# Editing a nanobody against a Streptomyces carrier domain

The starting design was a 125-residue nanobody (VHH) set against a largely helical surface of a carrier domain-containing protein from Streptomyces.

Target sequence: MTTGPLTGGTTEAGTTAADAAGPYPARIAELWSAALGTPVTAAGHDFFADGGDSFQAALATATVRREWGLEITVQLLIDHPVLREYAERVARLVDER

Starting nanobody: QVQLVESGGGVVQPGRSLRLSCAASGSISSFNIIGWYRQAPGKQRELVASIFVLQGRTNYADSVKGRFTISRDNSKNTMYLQMNSLKPEDTAVYYCYALYDYVVGVTDLGIDIYWGQGTQVTVSS

The predicted pose of the binder on its target:
């Protein structure tokens, strides 16, 4: 972990993909909150067990797809419905593209 | 294009059972999610039950848990909703649906949602 504030992580290609280096769980929680219409704040939030339906899942997926330019479908959310796990998978897919 | 046709609705007394069927013109194993919604007069359409097709996981609205069971027969391209212990509050038009999410490029939504025409279920004493 860097001990200093944001050294060098300001604007170039890797930074663009991370968009100011925000953590993926926090941004995805915002996108899920918008699709669900309720706040998502816990890393252990399960999209479906905690009230999400099929259409909200498709909306959330479309938003994440657009946010990071990913070739994902609703199946990713079905397979990894817990926020932390979903965010980890999204982060890996962004790194792999 | 996939067509979905519901059957099995009717008028029944409270406490009785009905089994709804939804026959698809194509393979139901190719969808991400299949299931049932319902809409009572003057209310919004609400989820009743669904299946995540690849995993086989089923989901239910709280109001029907323990009373309704969703299932499928892939060889017949048919899904079912067994509705036990029916209540007047279950009166609605029931719609089957299927959702297929695919990518047509990273900037385009690739979601196909297919709805049946609905079957009426009326529970009255």

Every structure and outcome here came from computation, and none from measurement. Numbering runs sequentially along each chain rather than by an antibody scheme, and residues belong to the binder unless marked as the target's.

CDR1 and CDR2 lay mainly against the target's V74, Q75, I78 and D79. CDR3 stretched from the target's S54 and F55 past A58, A62 and R65 to the loop around E71, and framework W115 also met target F55. Each step edited the parent sequence, meaning the best design so far.

## Step 1: Y to L at position 102, V to L at 103

Y102 grazed target R65 and T73, while V103 rested against target E71. Against the parent sequence, the pair likely lost on binding. L103 reached target R65 as well as E71, but L102 held no lasting contact. The extra reach evidently brought no net benefit, and the parent stayed.

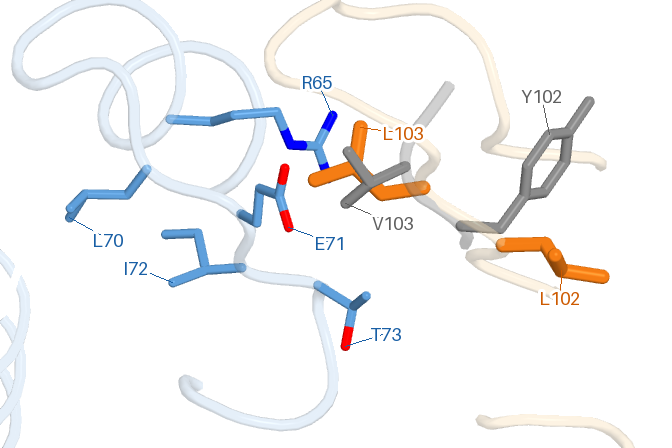
Y to L at 102 and V to L at 103 near target R65, E71 and T73, with old side chains gray, new ones orange and target residues blue. The close-ups each come from a single predicted structure, whose polar contacts are dashed; the discussion ignores those that don't recur across predictions.

## Step 2: I to T at position 33, Y to N at 97, D to P at 101, L to I at 109

I33 touched target S54 and I78, Y97 hydrogen-bonded to target S54, and L109 met target A62. D101 formed a salt bridge with target R65, lay against target T73 and V74, and hydrogen-bonded to the latter's backbone.

Following these edits, the complex showed greatly impaired predicted binding. The binder could not be placed reliably. Proline cannot supply aspartate's charge, a plausible cause, though the other edits may have contributed.

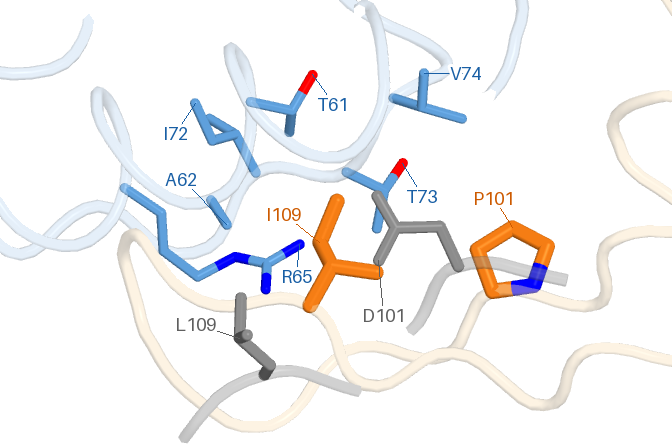
D to P at 101 and L to I at 109, laid onto the parent's pose near target A62, R65 and V74.

## Step 3: N to W at position 32, Y to A at 102

N32 sat against target V74 and hydrogen-bonded to target Q75, whereas Y102 made only glancing contacts. Carrying both edits, the binder was predicted to bind far worse than the parent sequence. Its position became uncertain. Tryptophan may have been too bulky for a small polar site, or alanine may have left CDR3 less supported.

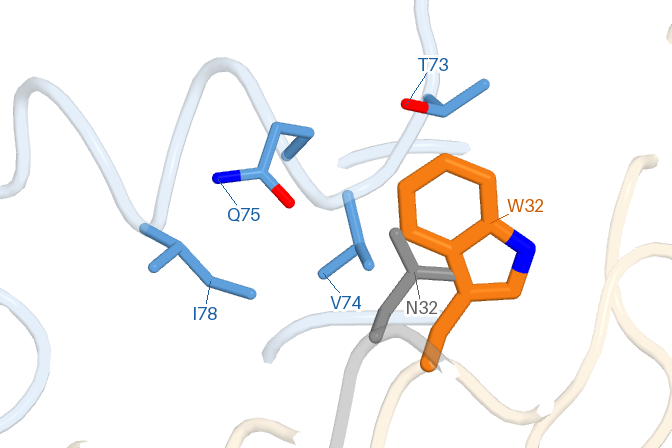
N to W at 32 beside target V74 and Q75.

## Step 4: N to D at position 32, L to Y at 54, D to N at 101, V to R at 103

N32 and L54 both touched target Q75, D101 paired with target R65, and V103 met target E71. In the model, these edits appeared to leave the binder much worse at binding. No dependable pose emerged. Neutralizing position 101 while adding arginine nearby may have spoiled the charge match with target R65.

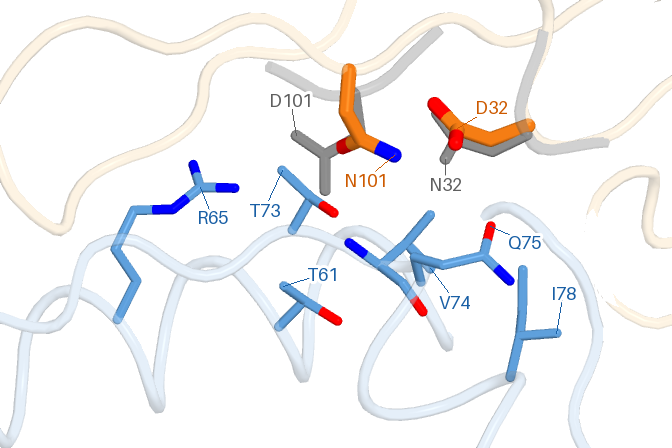
D to N at 101 and N to D at 32, laid onto the parent's pose near target R65, V74 and Q75.

## Step 5: F to Y at position 52, L to R at 54

F52 nestled against target F48 and I78, and L54 against target Q75. Computed against the parent sequence, the outcome was strongly negative for binding. Both replacements kept those partners, although L99 lost target S54. The contacts hardly explain so large a drop, but tyrosine's hydroxyl may have suited the hydrophobic patch poorly.

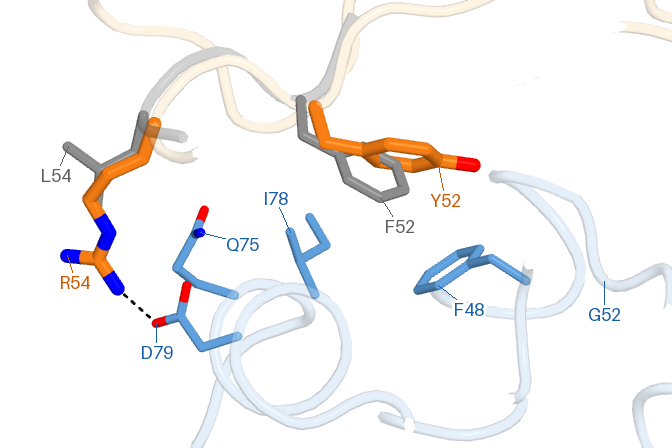
F to Y at 52 and L to R at 54 near target F48, Q75 and I78.

## Step 6: L to R at position 54, Q to P at 55, G to K at 105, L to W at 109

L54 touched target Q75, and Q55 hydrogen-bonded to target D79 and the backbone of target I78. G105 had no stable partner, and L109 met target A62. Were the binder to take on all four edits, the predicted result would be an improvement in binding.

R54 now hydrogen-bonded to target Q75 through both backbone and side chain. W109 lay against target R65, and V103 gained target T73. P55 only brushed target I78, as K105 did target E71. The new bonds and tryptophan's broad face may have outweighed the bonds lost at position 55. Arginine's presence here also cast suspicion on the tyrosine in step 5. This variant became the parent sequence.

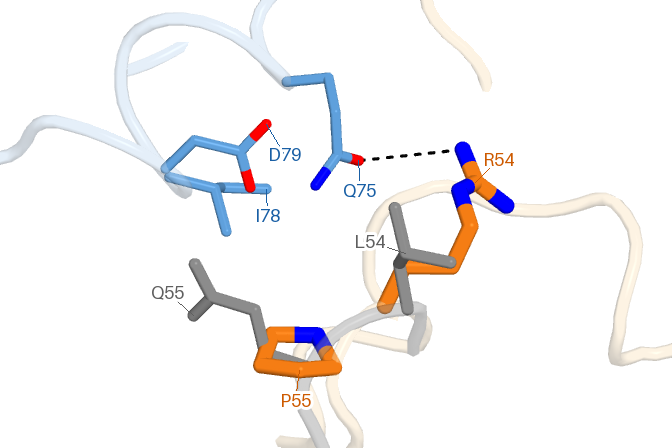
L to R at 54 and Q to P at 55 beside target Q75, I78 and D79.

## Step 7: I to L at position 33, F to I at 52, Y to F at 97, D to S at 101

I33 and Y97 met target S54, F52 covered target F48 and I78, and D101 bridged to target R65. Against the parent sequence, this set likely lost heavily on binding. The model found no convincing placement. Serine's inability to form the salt bridge was one possible reason among several.

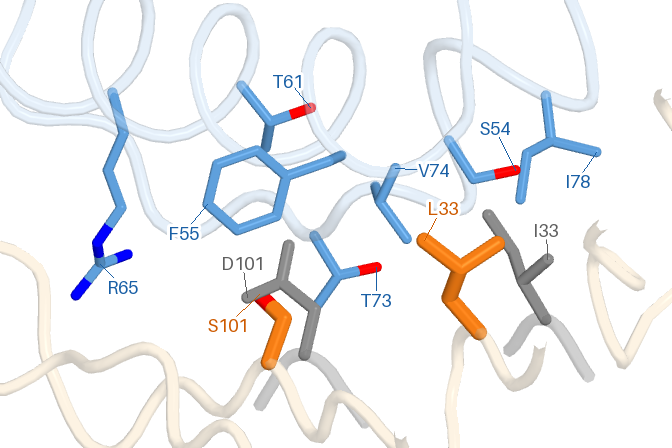
D to S at 101 and I to L at 33 near target S54, R65, V74 and I78.

## Step 8: L to T at position 99, I to H at 113

L99 leaned on target S54, and I113 on target F55. Following the two edits, the complex showed sharply impaired binding in the prediction. H113 still met target F55, but T99 made no lasting contact, and N32 lost its hydrogen bond to target Q75. This patch seemed to prefer hydrophobic side chains to polar ones.

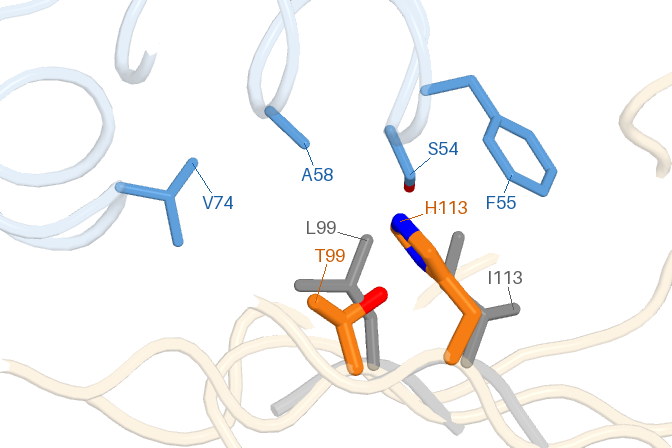
L to T at 99 and I to H at 113 near target S54 and F55.

## Step 9: F to Y at position 52, D to E at 101

F52 lay on target F48 and I78, while D101 linked target R65 with the backbone of target V74. Carrying these edits, the binder was expected to bind far worse than the parent sequence. Its pose was unresolved. Glutamate keeps the charge but may have been too long, although the already suspect tyrosine could also have been responsible.

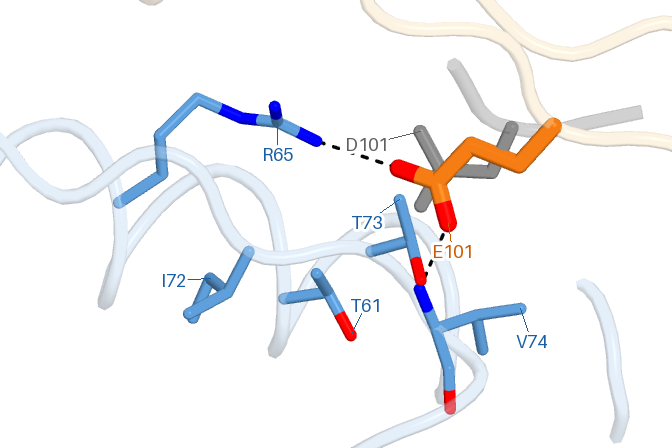
D to E at 101 near target R65, T73 and V74.

## Step 10: R to G at position 54, K to G at 105, W to L at 109, I to V at 113

R54 hydrogen-bonded to target Q75, K105 skimmed target E71, W109 covered target R65, and I113 met target F55. In the model, the edits appeared to leave the binder much worse at binding.

G54 and L109 scarcely reached their partners, while contacts at 105 and 113 persisted. P55 settled against target I78, and the D108 backbone bonded to target R65. These gains probably could not replace the large side chains at 54 and 109.

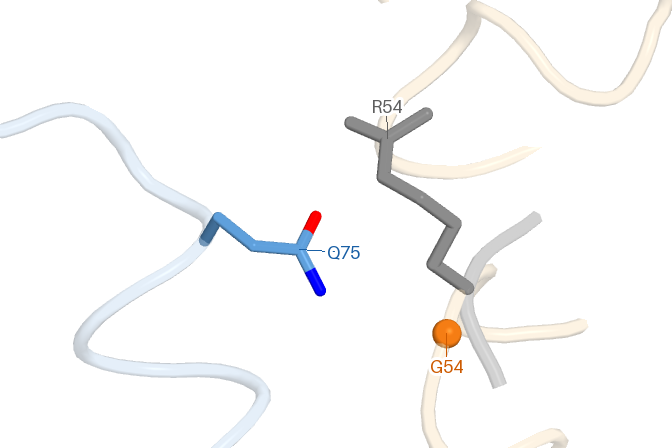
R to G at 54 beside target Q75.

## Step 11: D to F at position 101, Y to N at 102

D101 held its salt bridge to target R65, and Y102 brushed target T73. Computed against the parent sequence, the outcome was strongly negative for binding. No trustworthy pose remained, plausibly because a phenyl ring offers neither aspartate's charge nor its hydrogen-bonding oxygens.

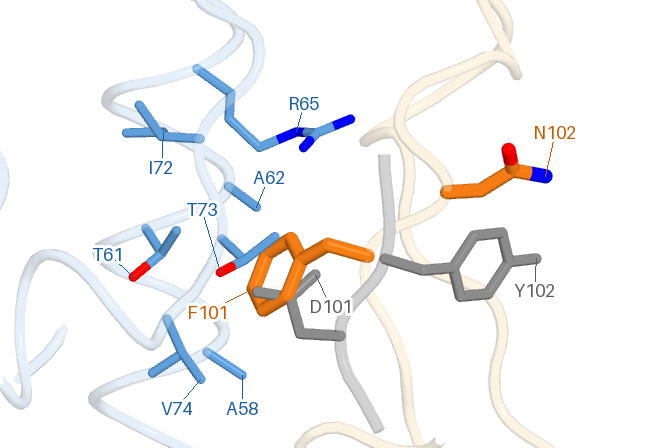
D to F at 101 and Y to N at 102 near target R65, T73 and V74.

## Step 12: N to S at position 32, L to F at 99, Y to A at 102, I to E at 111

N32 bonded to target Q75, L99 touched target S54, Y102 grazed target T73, and I111 rested on target A58. Were the binder to adopt these edits, a large loss of binding would be expected. The model could not settle on a placement. Charge against the target's nonpolar A58, or crowding at position 99, may have contributed.

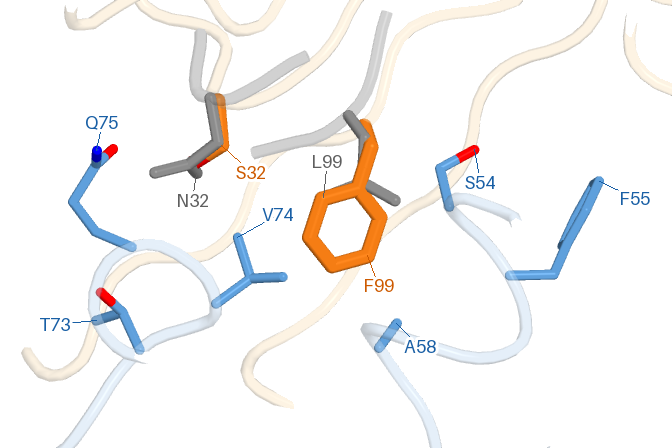
L to F at 99 and N to S at 32 near target S54, F55, V74 and Q75.

## Step 13: I to D at position 33, I to V at 113

I33 lay against target S54 and I78, and I113 against target F55. Against the parent sequence, the pair likely won on binding.

D33 hydrogen-bonded to target S54, V113 kept target F55, and framework Y37 gained a hydrogen bond to target D53. Y97 let go of target S54, and R54 lost one bond to target Q75. Aspartate may have made a better partner for the serine hydroxyl, though its effect was not isolated. Both edits entered the parent sequence.

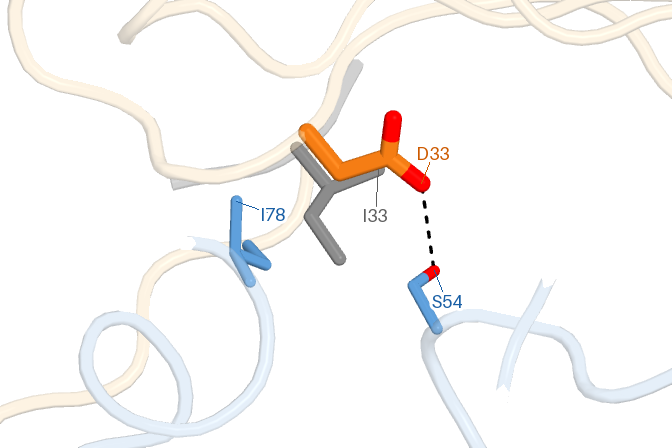
I to D at 33 beside target S54 and I78.

## Step 14: D to E at position 33, D to G at 101, Y to V at 102, I to L at 111

D33 bonded to target S54, D101 paired with target R65, Y102 skimmed target T73, and I111 met target A58. Following these edits, the modelled complex showed severely impaired binding.

The other three replacements kept their partners, but G101 held nothing and the binder shifted. V104 and W109 picked up target R65 and L59 respectively, while N32, Y97 and L99 lost contacts. The shift suggested that D101 had helped hold the binder in register.

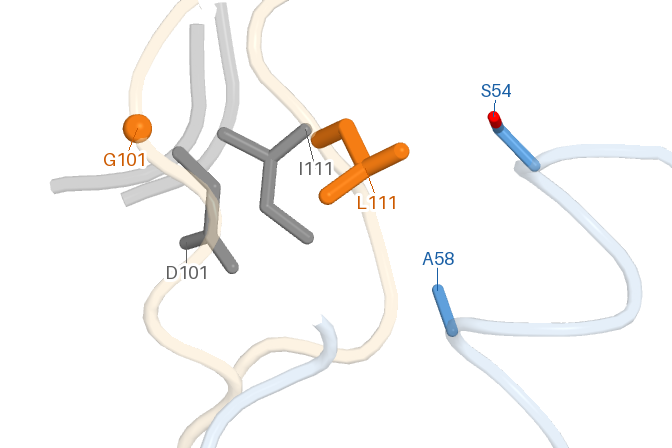
D to G at 101 and I to L at 111 near target S54 and A58, with the old binder laid onto the new pose.

## Step 15: F to L at position 52, D to S at 101

F52 touched target F48 and I78, and D101 engaged target R65, T73 and V74. Carrying both edits, the binder was predicted to bind worse than the parent sequence.

L52 kept both partners. S101 preserved the hydrogen bond to the target's V74 backbone but lost target R65 and T73, while Y97 and L99 slipped off target F55. Serine apparently did only part of aspartate's job.

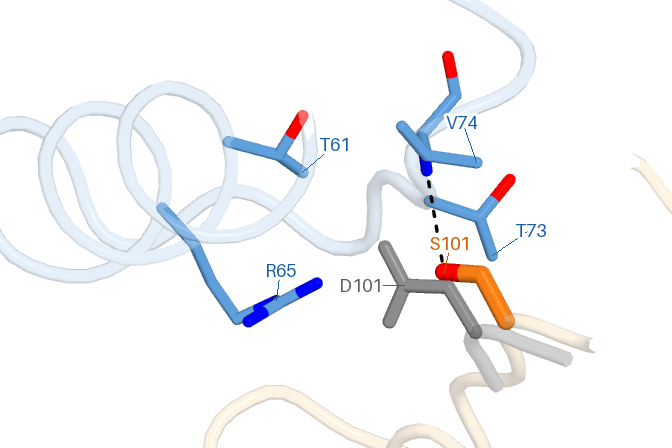
D to S at 101 near target R65, T73 and V74.

## Step 16: Y to F at position 97, Y to L at 100

Y97 now rested on target F55, and Y100 had no stable target contact. In the model, these edits appeared to leave the binder better at binding.

F97 stayed on target F55, L100 made no lasting contact, and R54 regained its second bond to target Q75. With D33 serving target S54, the hydroxyl at 97 may have become dispensable, although an indirect effect of L100 was also possible. Both edits were kept.

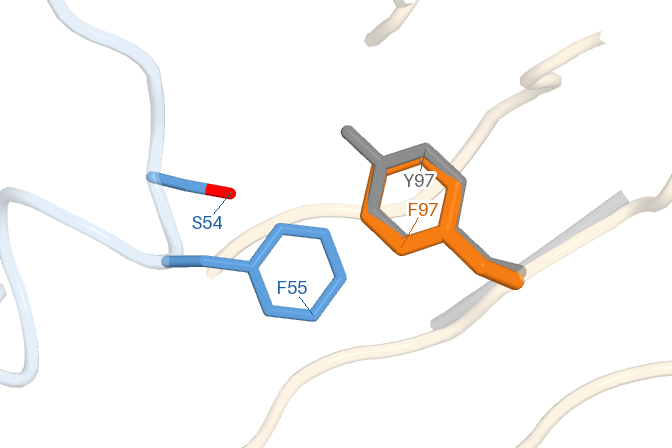
Y to F at 97 beside target S54 and F55.

## The resulting design

The best design combined the edits of steps 6, 13 and 16. Its interface was modelled with confidence, and its predicted binding was far better than the starting design's.

Final nanobody: QVQLVESGGGVVQPGRSLRLSCAASGSISSFNDIGWYRQAPGKQRELVASIFVRPGRTNYADSVKGRFTISRDNSKNTMYLQMNSLKPEDTAVYYCFALLDYVVKVTDWGIDVYWGQGTQVTVSS

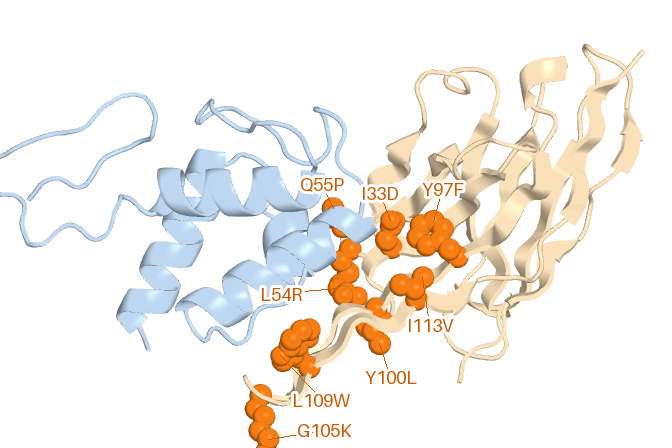
The whole final complex, with the target pale blue, the binder pale orange and side chains that differ from the start as orange spheres.

## What this target wants from a binder

The predictions favored aspartate at position 101, linking target R65 to the backbone of target V74. Every variant that replaced it fared worse, although each carried other edits. They also favored hydrogen-bonding side chains elsewhere: D33 for target S54, and N32 and R54 for target Q75.

Around target F55, the preferred surface was hydrophobic or aromatic, built from Y37, F97, L99, V113 and W115. F52 covered target F48 and I78, I111 met target A58, and W109 lay across target A62 and R65. V103 and V106 followed the target's loop around E71.

The predictions argued against polar replacements at 99, 111 and 113, tyrosine at 52, great bulk at 32, and shrinking 54 and 109 together. Variants replacing Y102 also fared worse despite its light contact. Because edits always came in groups, these preferences remained inferences about each position.